# Side-chain changes in a minibinder for a GP-PDE domain protein

The target is a GP-PDE domain-containing protein from Bacillota.

Target sequence: MILSSKGVSSMKKKHYELFGEQYFGAIAHRGLHNEEFTENGLKAFENAIHHNIAFELDIHLTKDKKLVVCHDSDLKRTTGKEGIIENLTFDEIRNNYRLLDGEVVPSFQEVLDLNQERCLIVVELKTYHKNHKELAKAANECLKQIKNKKSIVIISFDPRALIRAKGFARSLLVGKEHFWVWCFRHLFESVDLGWDLLERKTVQKYYKKHYVNVWTIESIELAKKVAPYADAITFQHCDYQAIEDILKNKNN

Starting binder, the first template: MLTPRERENAELDRQIRATGDRLLRLLEKHEDSPFEFFNGSDAAPEILEQLNRVARRLNRLLRRRER

Folding the sequences together gives this model.
Amino acid sequence: MILSSKGVSSMKKKHYELFGEQYFGAIAHRGLHNEEFTENGLKAFENAIHHNIAFELDIHLTKDKKLVVCHDSDLKRTTGKEGIIENLTFDEIRNNYRLLDGEVVPSFQEVLDLNQERCLIVVELKTYHKNHKELAKAANECLKQIKNKKSIVIISFDPRALIRAKGFARSLLVGKEHFWVWCFRHLFESVDLGWDLLERKTVQKYYKKHYVNVWTIESIELAKKVAPYADAITFQHCDYQAIEDILKNKNN
Amino acid sequence: MLTPRERENAELDRQIRATGDRLLRLLEKHEDSPFEFFNGSDAAPEILEQLNRVARRLNRLLRRRER
Repeated sequence: MILSSKGVSSMKKKHYELFGEQYFGAIAHRGLHNEEFTENGLKAFENAIHHNIAFELDIHLTKDKKLVVCHDSDLKRTTGKEGIIENLTFDEIRNNYRLLDGEVVPSFQEVLDLNQERCLIVVELKTYHKNHKELAKAANECLKQIKNKKSIVIISFDPRALIRAKGFARSLLVGKEHFWVWCFRHLFESVDLGWDLLERKTVQKYYKKHYVNVWTIESIELAKKVAPYADAITFQHCDYQAIEDILKNKNN
Repeated sequence: MLTPRERENAELDRQIRATGDRLLRLLEKHEDSPFEFFNGSDAAPEILEQLNRVARRLNRLLRRRER
């Protein structure tokens, strides 16, 4: 274990037994992407795996019930071409869309094959209209192949989808714009909070007894400010080693 | 035999569960409104008011439990 039980309060000892060690470190938001590797692409994920870094990704359900990896429902931003994932078949996406770096839009299965349970994957369920049941069902079926239960954490802003996720630890995503979902924090094992929520007293009290992952950190300066209230940091566009060091030093 | 604090917590846990289940049922019933709005809100005001009332009650129960 990177952190000893004496370096973490006894109130969080259960979380160390539930979660793998990589869920207490730096987590690469949409893979370890940069100017060369598009977000949520296989090269960004391979980059994270090469450096032995946990990574986060987003999954959507296609019209024909396949799982593809992309943040937005619309493919425009990362491919340059409009298309709503939930209205397209997997073959339509594979044949007609390319990420800006020239890669295919990955399937979730292709990322699982690439990773081989080596790094923690934080899997965000991205619902579209009423598809929360079908999305969760597809994710559950796909994840049945995973043997190390600590290699996956499932997250979502949508408690309807998240409550249906099975077999893995679940963390509720809570952002400032939709803070009212905070009332569902008791249904899940932890929360993944927007950094700008850490000023709220109810959030600070929650952290004293519960695990908190903070997103999205894009500077070392902000990482230092949030680390006292974070067990993990989901980051992009900054030095992951510095974030790891900041998180380690808060327990000294 | 439960202590007075353990009885209080057991009752809070029952109320939290019941209120949380009600809120989830309300979300399922009105599912097209709240979660279509991750980019903004266009749910009917009455639906949002109902959700907010149950959500506020749930948060009050949770705050008592977390003391």

All structures and shifts in binding described here are predictions, not measurements.

## The first helix and its partners

What happens when the binder takes Leu27Phe in its first helix and Asn39Glu in the loop between its helices?

Result: The modelled interaction gets weaker. In the template, Leu27 rests against the target's Arg160, Trp180 and Phe184, while Asn39 only grazes target His178. The mutant cannot be placed reliably, so its contacts are unknown, and neither change can be blamed alone.

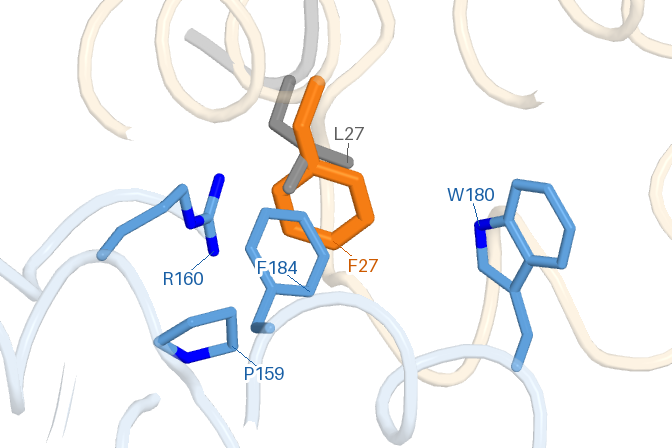
Leu27Phe beside target Pro159, Arg160, Trp180 and Phe184, with the old side chain in gray, the new one in orange and target residues in blue. Each close-up shows one of several predicted models, with close polar atoms joined by dashes; the discussion ignores those that don't recur across predictions.

How does Leu27Met fare on its own?

Result: It is disfavored by the calculation, and again no dependable complex emerges. Methionine is hydrophobic but longer and more flexible than leucine, so the patch around target Trp180 may prefer a compact, branched side chain.

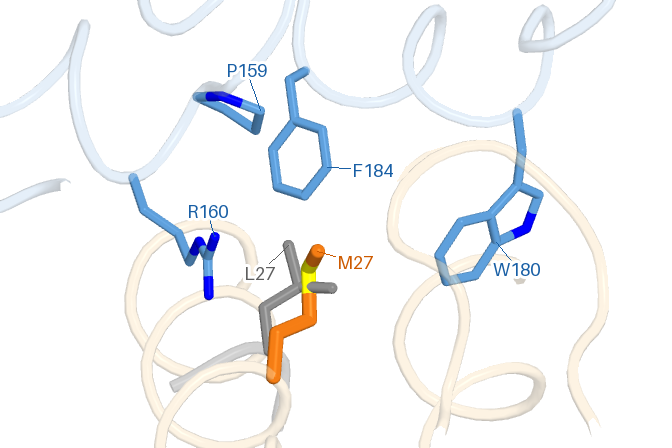
Leu27Met with target Pro159, Arg160, Trp180 and Phe184.

What follows from pairing Leu24Ile in the first helix with Leu62Ile in the second?

Result: The modelled interaction gets much stronger, and this mutant becomes the template. Leu24 lies against target Phe184 and Leu187, whereas Ile24 keeps Phe184 and trades Leu187 for Pro159, Arg160 and Ile163. Ile62 still meets target Cys183 and His186 but leaves Arg185, which also loses its hydrogen bond with binder Asn59.

Binder Glu28, Pro34 and Phe37 gain packing against target His132, Asp158 and Trp180, respectively. This suggests a better seating of the first helix and loop, though the share of each change is unknown.

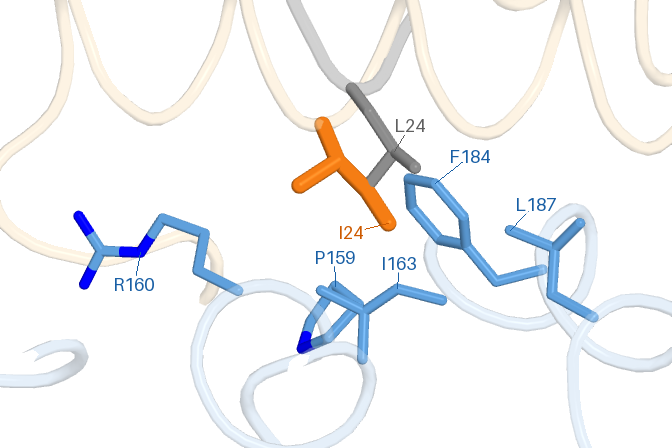
Leu24Ile among target Pro159, Arg160, Ile163, Phe184 and Leu187.

What does reversing a charge on the first helix with Asp21Arg do?

Result: The calculation favors it, and Arg21 joins the template. Aspartate scarcely reaches target Ile163, but arginine packs against it. Its longer hydrocarbon stem probably suits this nonpolar neighbor, although the charge could also matter.

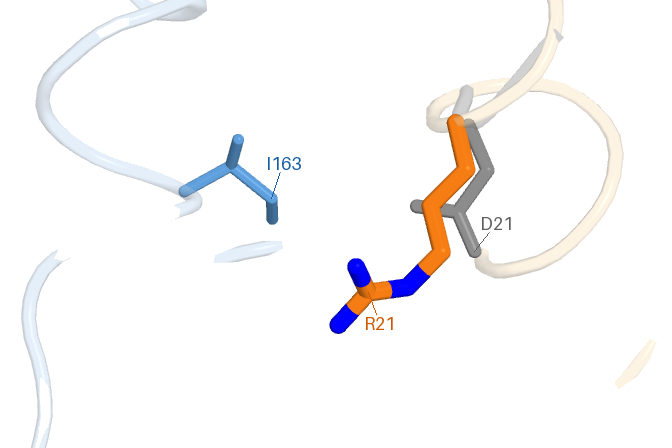
Asp21Arg next to target Ile163.

How does the binder respond to Ile24Ala in the first helix together with Glu31Phe in the loop?

Result: The modelled interaction becomes much weaker, with no trustworthy structure for the mutant. Alanine is probably too small to replace Ile24 against target Pro159, Arg160, Ile163 and Phe184. Glu31Phe also removes a negative charge near target His129 and Lys130, so the two effects cannot be separated.

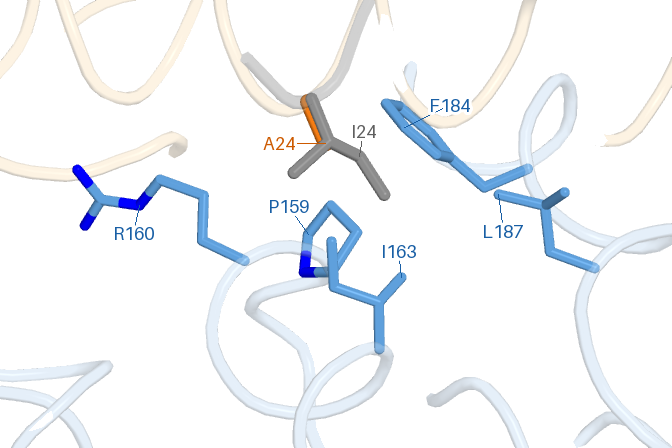
Ile24Ala with target Pro159, Arg160, Ile163, Phe184 and Leu187.

## The second helix and the edge of the loop

What comes of combining Ser33Asp in the loop with Leu58Lys in the second helix?

Result: The pair is disfavored by the calculation. Where Ser33 makes only glancing contacts, Asp33 lies against target Lys130 and forms a salt bridge with Arg160. Lys58 replaces leucine's packing on target Cys183 with a hydrogen bond to its backbone.

Some packing is gained elsewhere, but binder Ile24 loses target Arg160 and Ile163, and binder Glu28 loses its hydrogen bond to target His132. The new polar contacts may come at the expense of the first helix's fit.

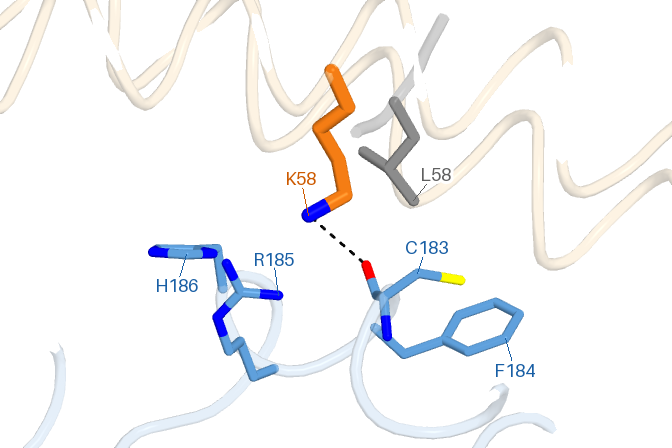
Leu58Lys beside target Cys183, Phe184, Arg185 and His186.

Does Lys29Glu, late in the first helix, alter predicted binding?

Result: The modelled interaction stays about the same, and the template keeps Lys29. That lysine only brushes target Lys130, and glutamate finds no lasting partner despite its complementary charge. Binder Glu31 gains a backbone hydrogen bond to target Arg160, without evident benefit.

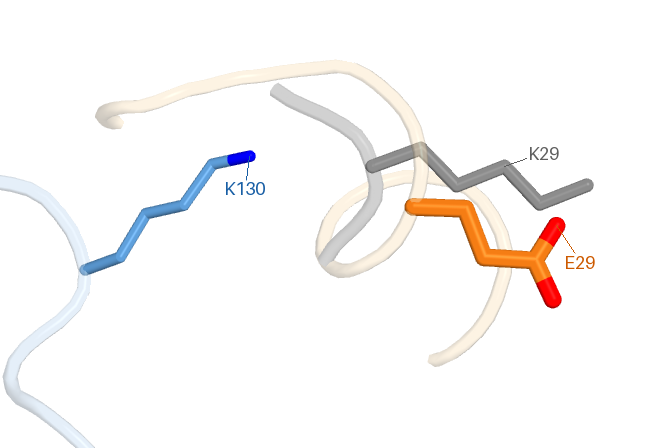
Lys29Glu near target Lys130.

And His30Asn, at the end of that helix?

Result: This change weakens the modelled interaction. His30 makes a backbone hydrogen bond to target Lys130, while Asn30 holds no stable contact. Asparagine has the same backbone atoms, so the histidine side chain may help position them.

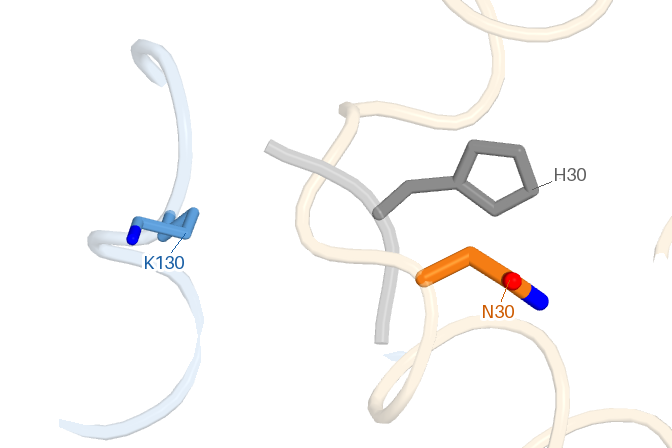
His30Asn near target Lys130.

What is the effect of shortening an acidic loop residue with Glu31Asp?

Result: The calculation has no clear preference, so Glu31 stays. Glutamate is in only faint contact with target His129 and Lys130, whereas aspartate forms a salt bridge with Lys130. Such pairs often yield little, since both charges must give up some contact with water, and that may apply here.

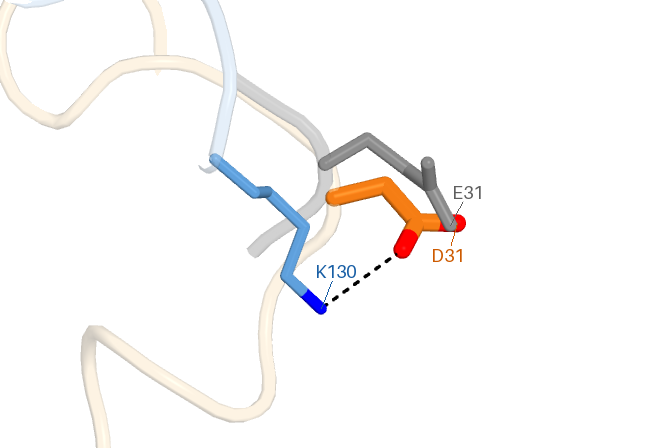
Glu31Asp with target Lys130.

## Around target Trp180 and Arg160

How does Pro34Trp, in the binder's loop, turn out?

Result: The modelled interaction gets weaker. Proline sits against target Asp158, Arg160 and Trp180, and tryptophan retains only the latter two despite its size. A small, rigid ring seems to fit here better, and it may also steady the loop.

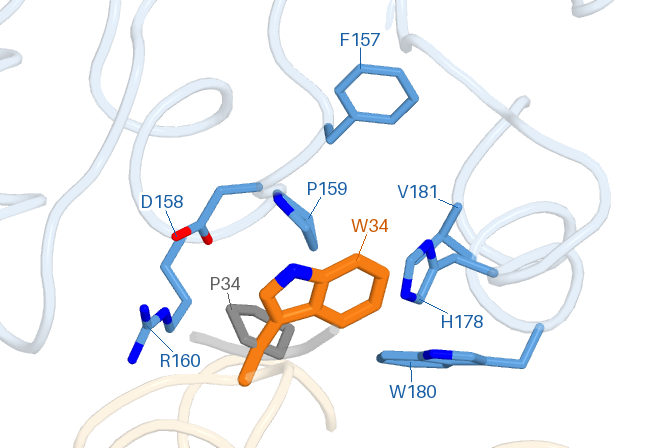
Pro34Trp amid target residues including Asp158, Pro159, Arg160 and Trp180.

What about Phe38Pro, farther along the loop?

Result: This mutant is favored by the calculation and becomes the template. Phe38 packs against target Trp180, which Pro38 merely skims. However, binder Pro34 and Phe37 gain backbone hydrogen bonds to Trp180, and binder Asp32 settles against target His129, while Pro34 loses its packing with target Arg160. Proline plausibly restricts the loop to a shape that presents its backbone to the target.

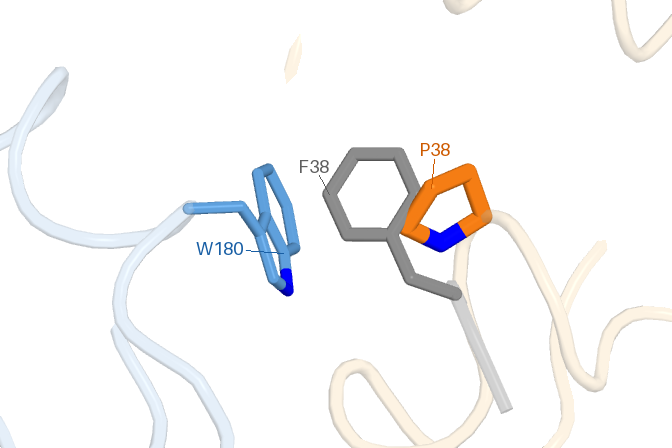
Phe38Pro beside target Trp180.

What happens when the first helix carries both Leu23Pro and Glu28Ile?

Result: The calculation strongly disfavors the pair and gives no reliable bound arrangement. In the template, Leu23 covers target Phe184, and Glu28 makes a hydrogen bond to target His132, packing with His132 and Arg160, and a salt bridge with Arg164. Isoleucine cannot supply those polar bonds, and proline tends to disrupt helices, so either change could be responsible.

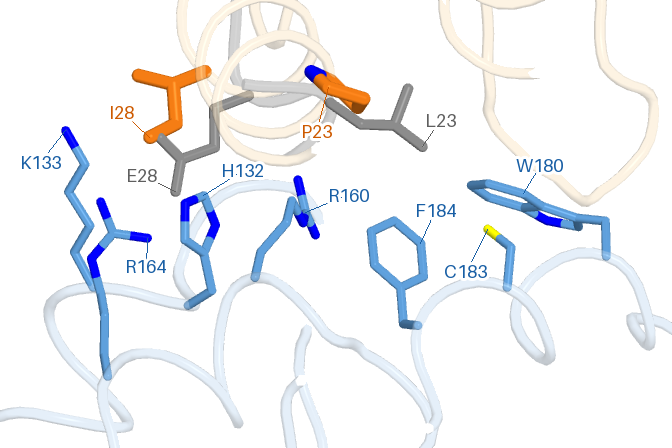
Glu28Ile and Leu23Pro, with the mutant laid onto the earlier design's pose, near target residues including His132, Arg160, Arg164 and Phe184.

## The loop near target His129

How does the loop change Asp32His fare?

Result: The modelled interaction weakens. Asp32 lies against target His129, hydrogen-bonds to it and makes a backbone hydrogen bond to target Arg160. His32 keeps none of these. The backbone bonds from binder Pro34 and Phe37 to target Trp180 also disappear, as does binder Arg17's packing with target Leu187, which suggests a disturbance beyond position 32.

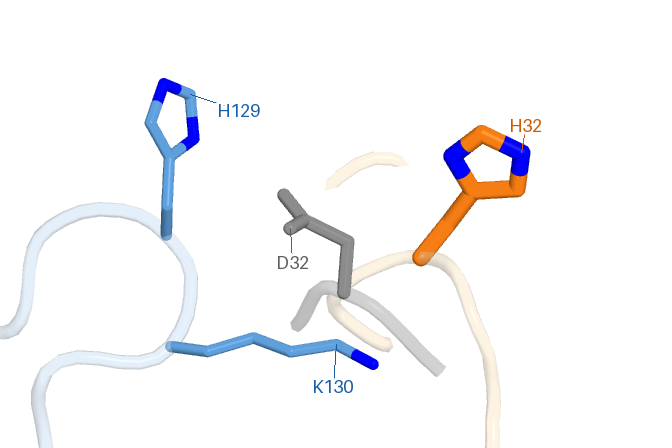
Asp32His with target His129 and Lys130.

And Asp32Val at the same position?

Result: The modelled interaction gets stronger, and Val32 enters the template. Valine also gives up aspartate's bonds and only grazes target Arg160. Binder Glu31 gains a salt bridge with target Lys130, and binder Pro34 trades target Asp158 for Arg160. Binder Leu27 and Arg65 lose packing with target Phe184 and His186, respectively.

Aspartate's own bonds thus appear dispensable. Unlike histidine, valine preserves the loop's backbone bonds to Trp180, which may separate the two mutants, but the contacts do not fully explain the gain.

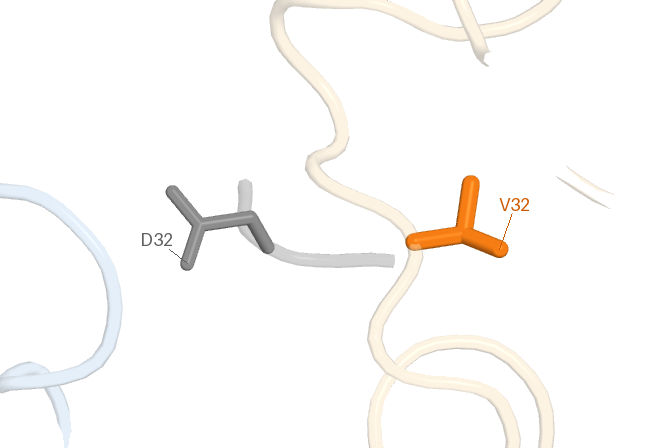
Asp32Val, with the old binder laid onto the new pose and no target residue close enough to be drawn.

## The margins of the interface

What do Glu36Val in the loop and Ile47Thr in the second helix do together?

Result: The modelled interaction is essentially unchanged, and neither change is kept. Neither position has a persistent target contact in the template or the mutant, which probably explains the indifference.

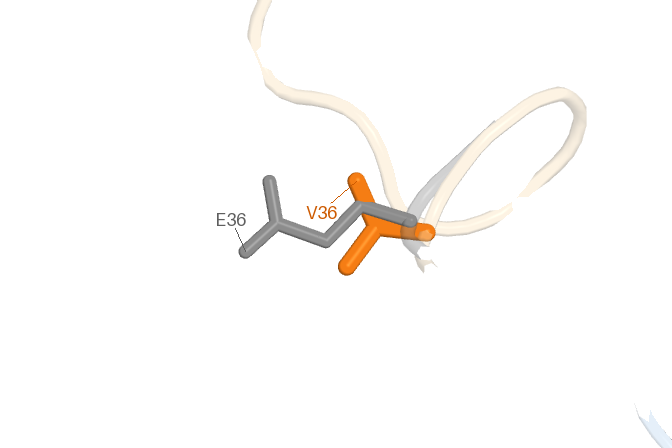
Glu36Val, with no target residue near enough to be drawn.

What does Arg17Met in the first helix bring?

Result: It is neither favored nor disfavored by the calculation, so Arg17 remains. Methionine packs against target Leu187, which arginine hardly reaches. The nonpolar pairing is sensible but may be too peripheral to matter.

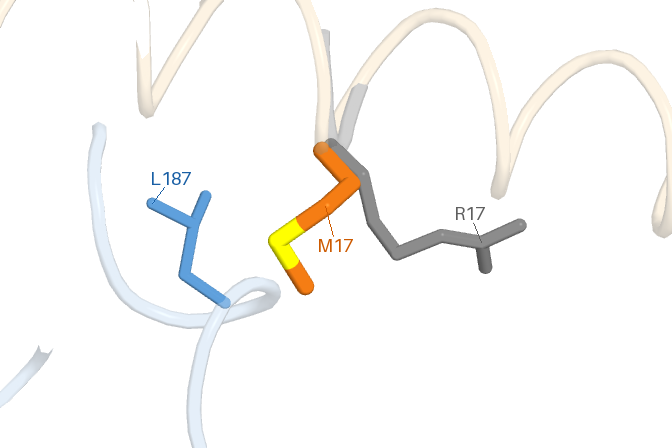
Arg17Met beside target Leu187.

## The whole interface

The best design in the series carries Asp21Arg, Leu24Ile, Asp32Val, Phe38Pro and Leu62Ile. Its modelled interaction is much stronger than that of the starting binder, and its interface is predicted with confidence.

Final sequence: MLTPRERENAELDRQIRATGRRLIRLLEKHEVSPFEFPNGSDAAPEILEQLNRVARRLNRLIRRRER

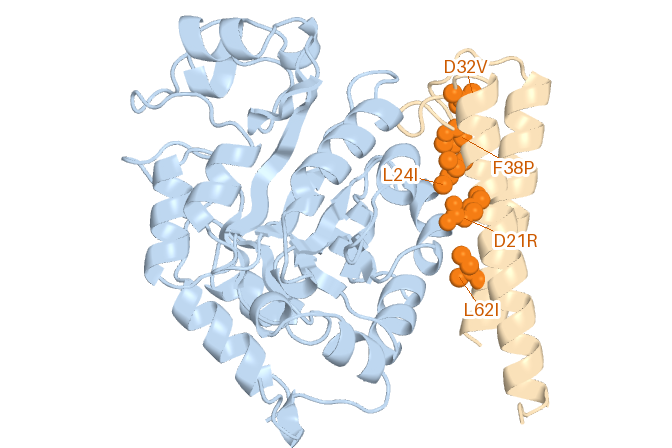
The final complex, with the target in pale blue, the binder in pale orange and the side chains that differ from the start as orange spheres.

On the first helix, the predictions favor branched hydrophobic side chains: Leu23 against target Phe184, Ile24 among target Pro159, Arg160, Ile163 and Phe184, and Leu27 against target Trp180. Beside them, the binder's acidic Glu28 pairs with target His132 and Arg164. Arginine is preferred to aspartate at position 21, though it is not among the final design's main contacts.

In the loop, the predictions favor prolines at 34 and 38 and valine at 32, with Pro34 and Phe37 making backbone hydrogen bonds to target Trp180. Aromatic Phe35 covers target Phe157, Asp158 and His178, and either acid at 31 can pair with target Lys130. On the second helix, Leu58, Asn59 and Ile62 gather around target Cys183, while Glu66 engages target Arg185 and His186.

The predictions argue against methionine at binder position 27, asparagine at 30, histidine at 32 and tryptophan at 34. The largest losses come from double mutants that either shrink Ile24 and make position 31 aromatic, or put proline in the first helix and remove Glu28. An added contact is not always rewarded, so each change is best judged by what it does to the whole modelled interface.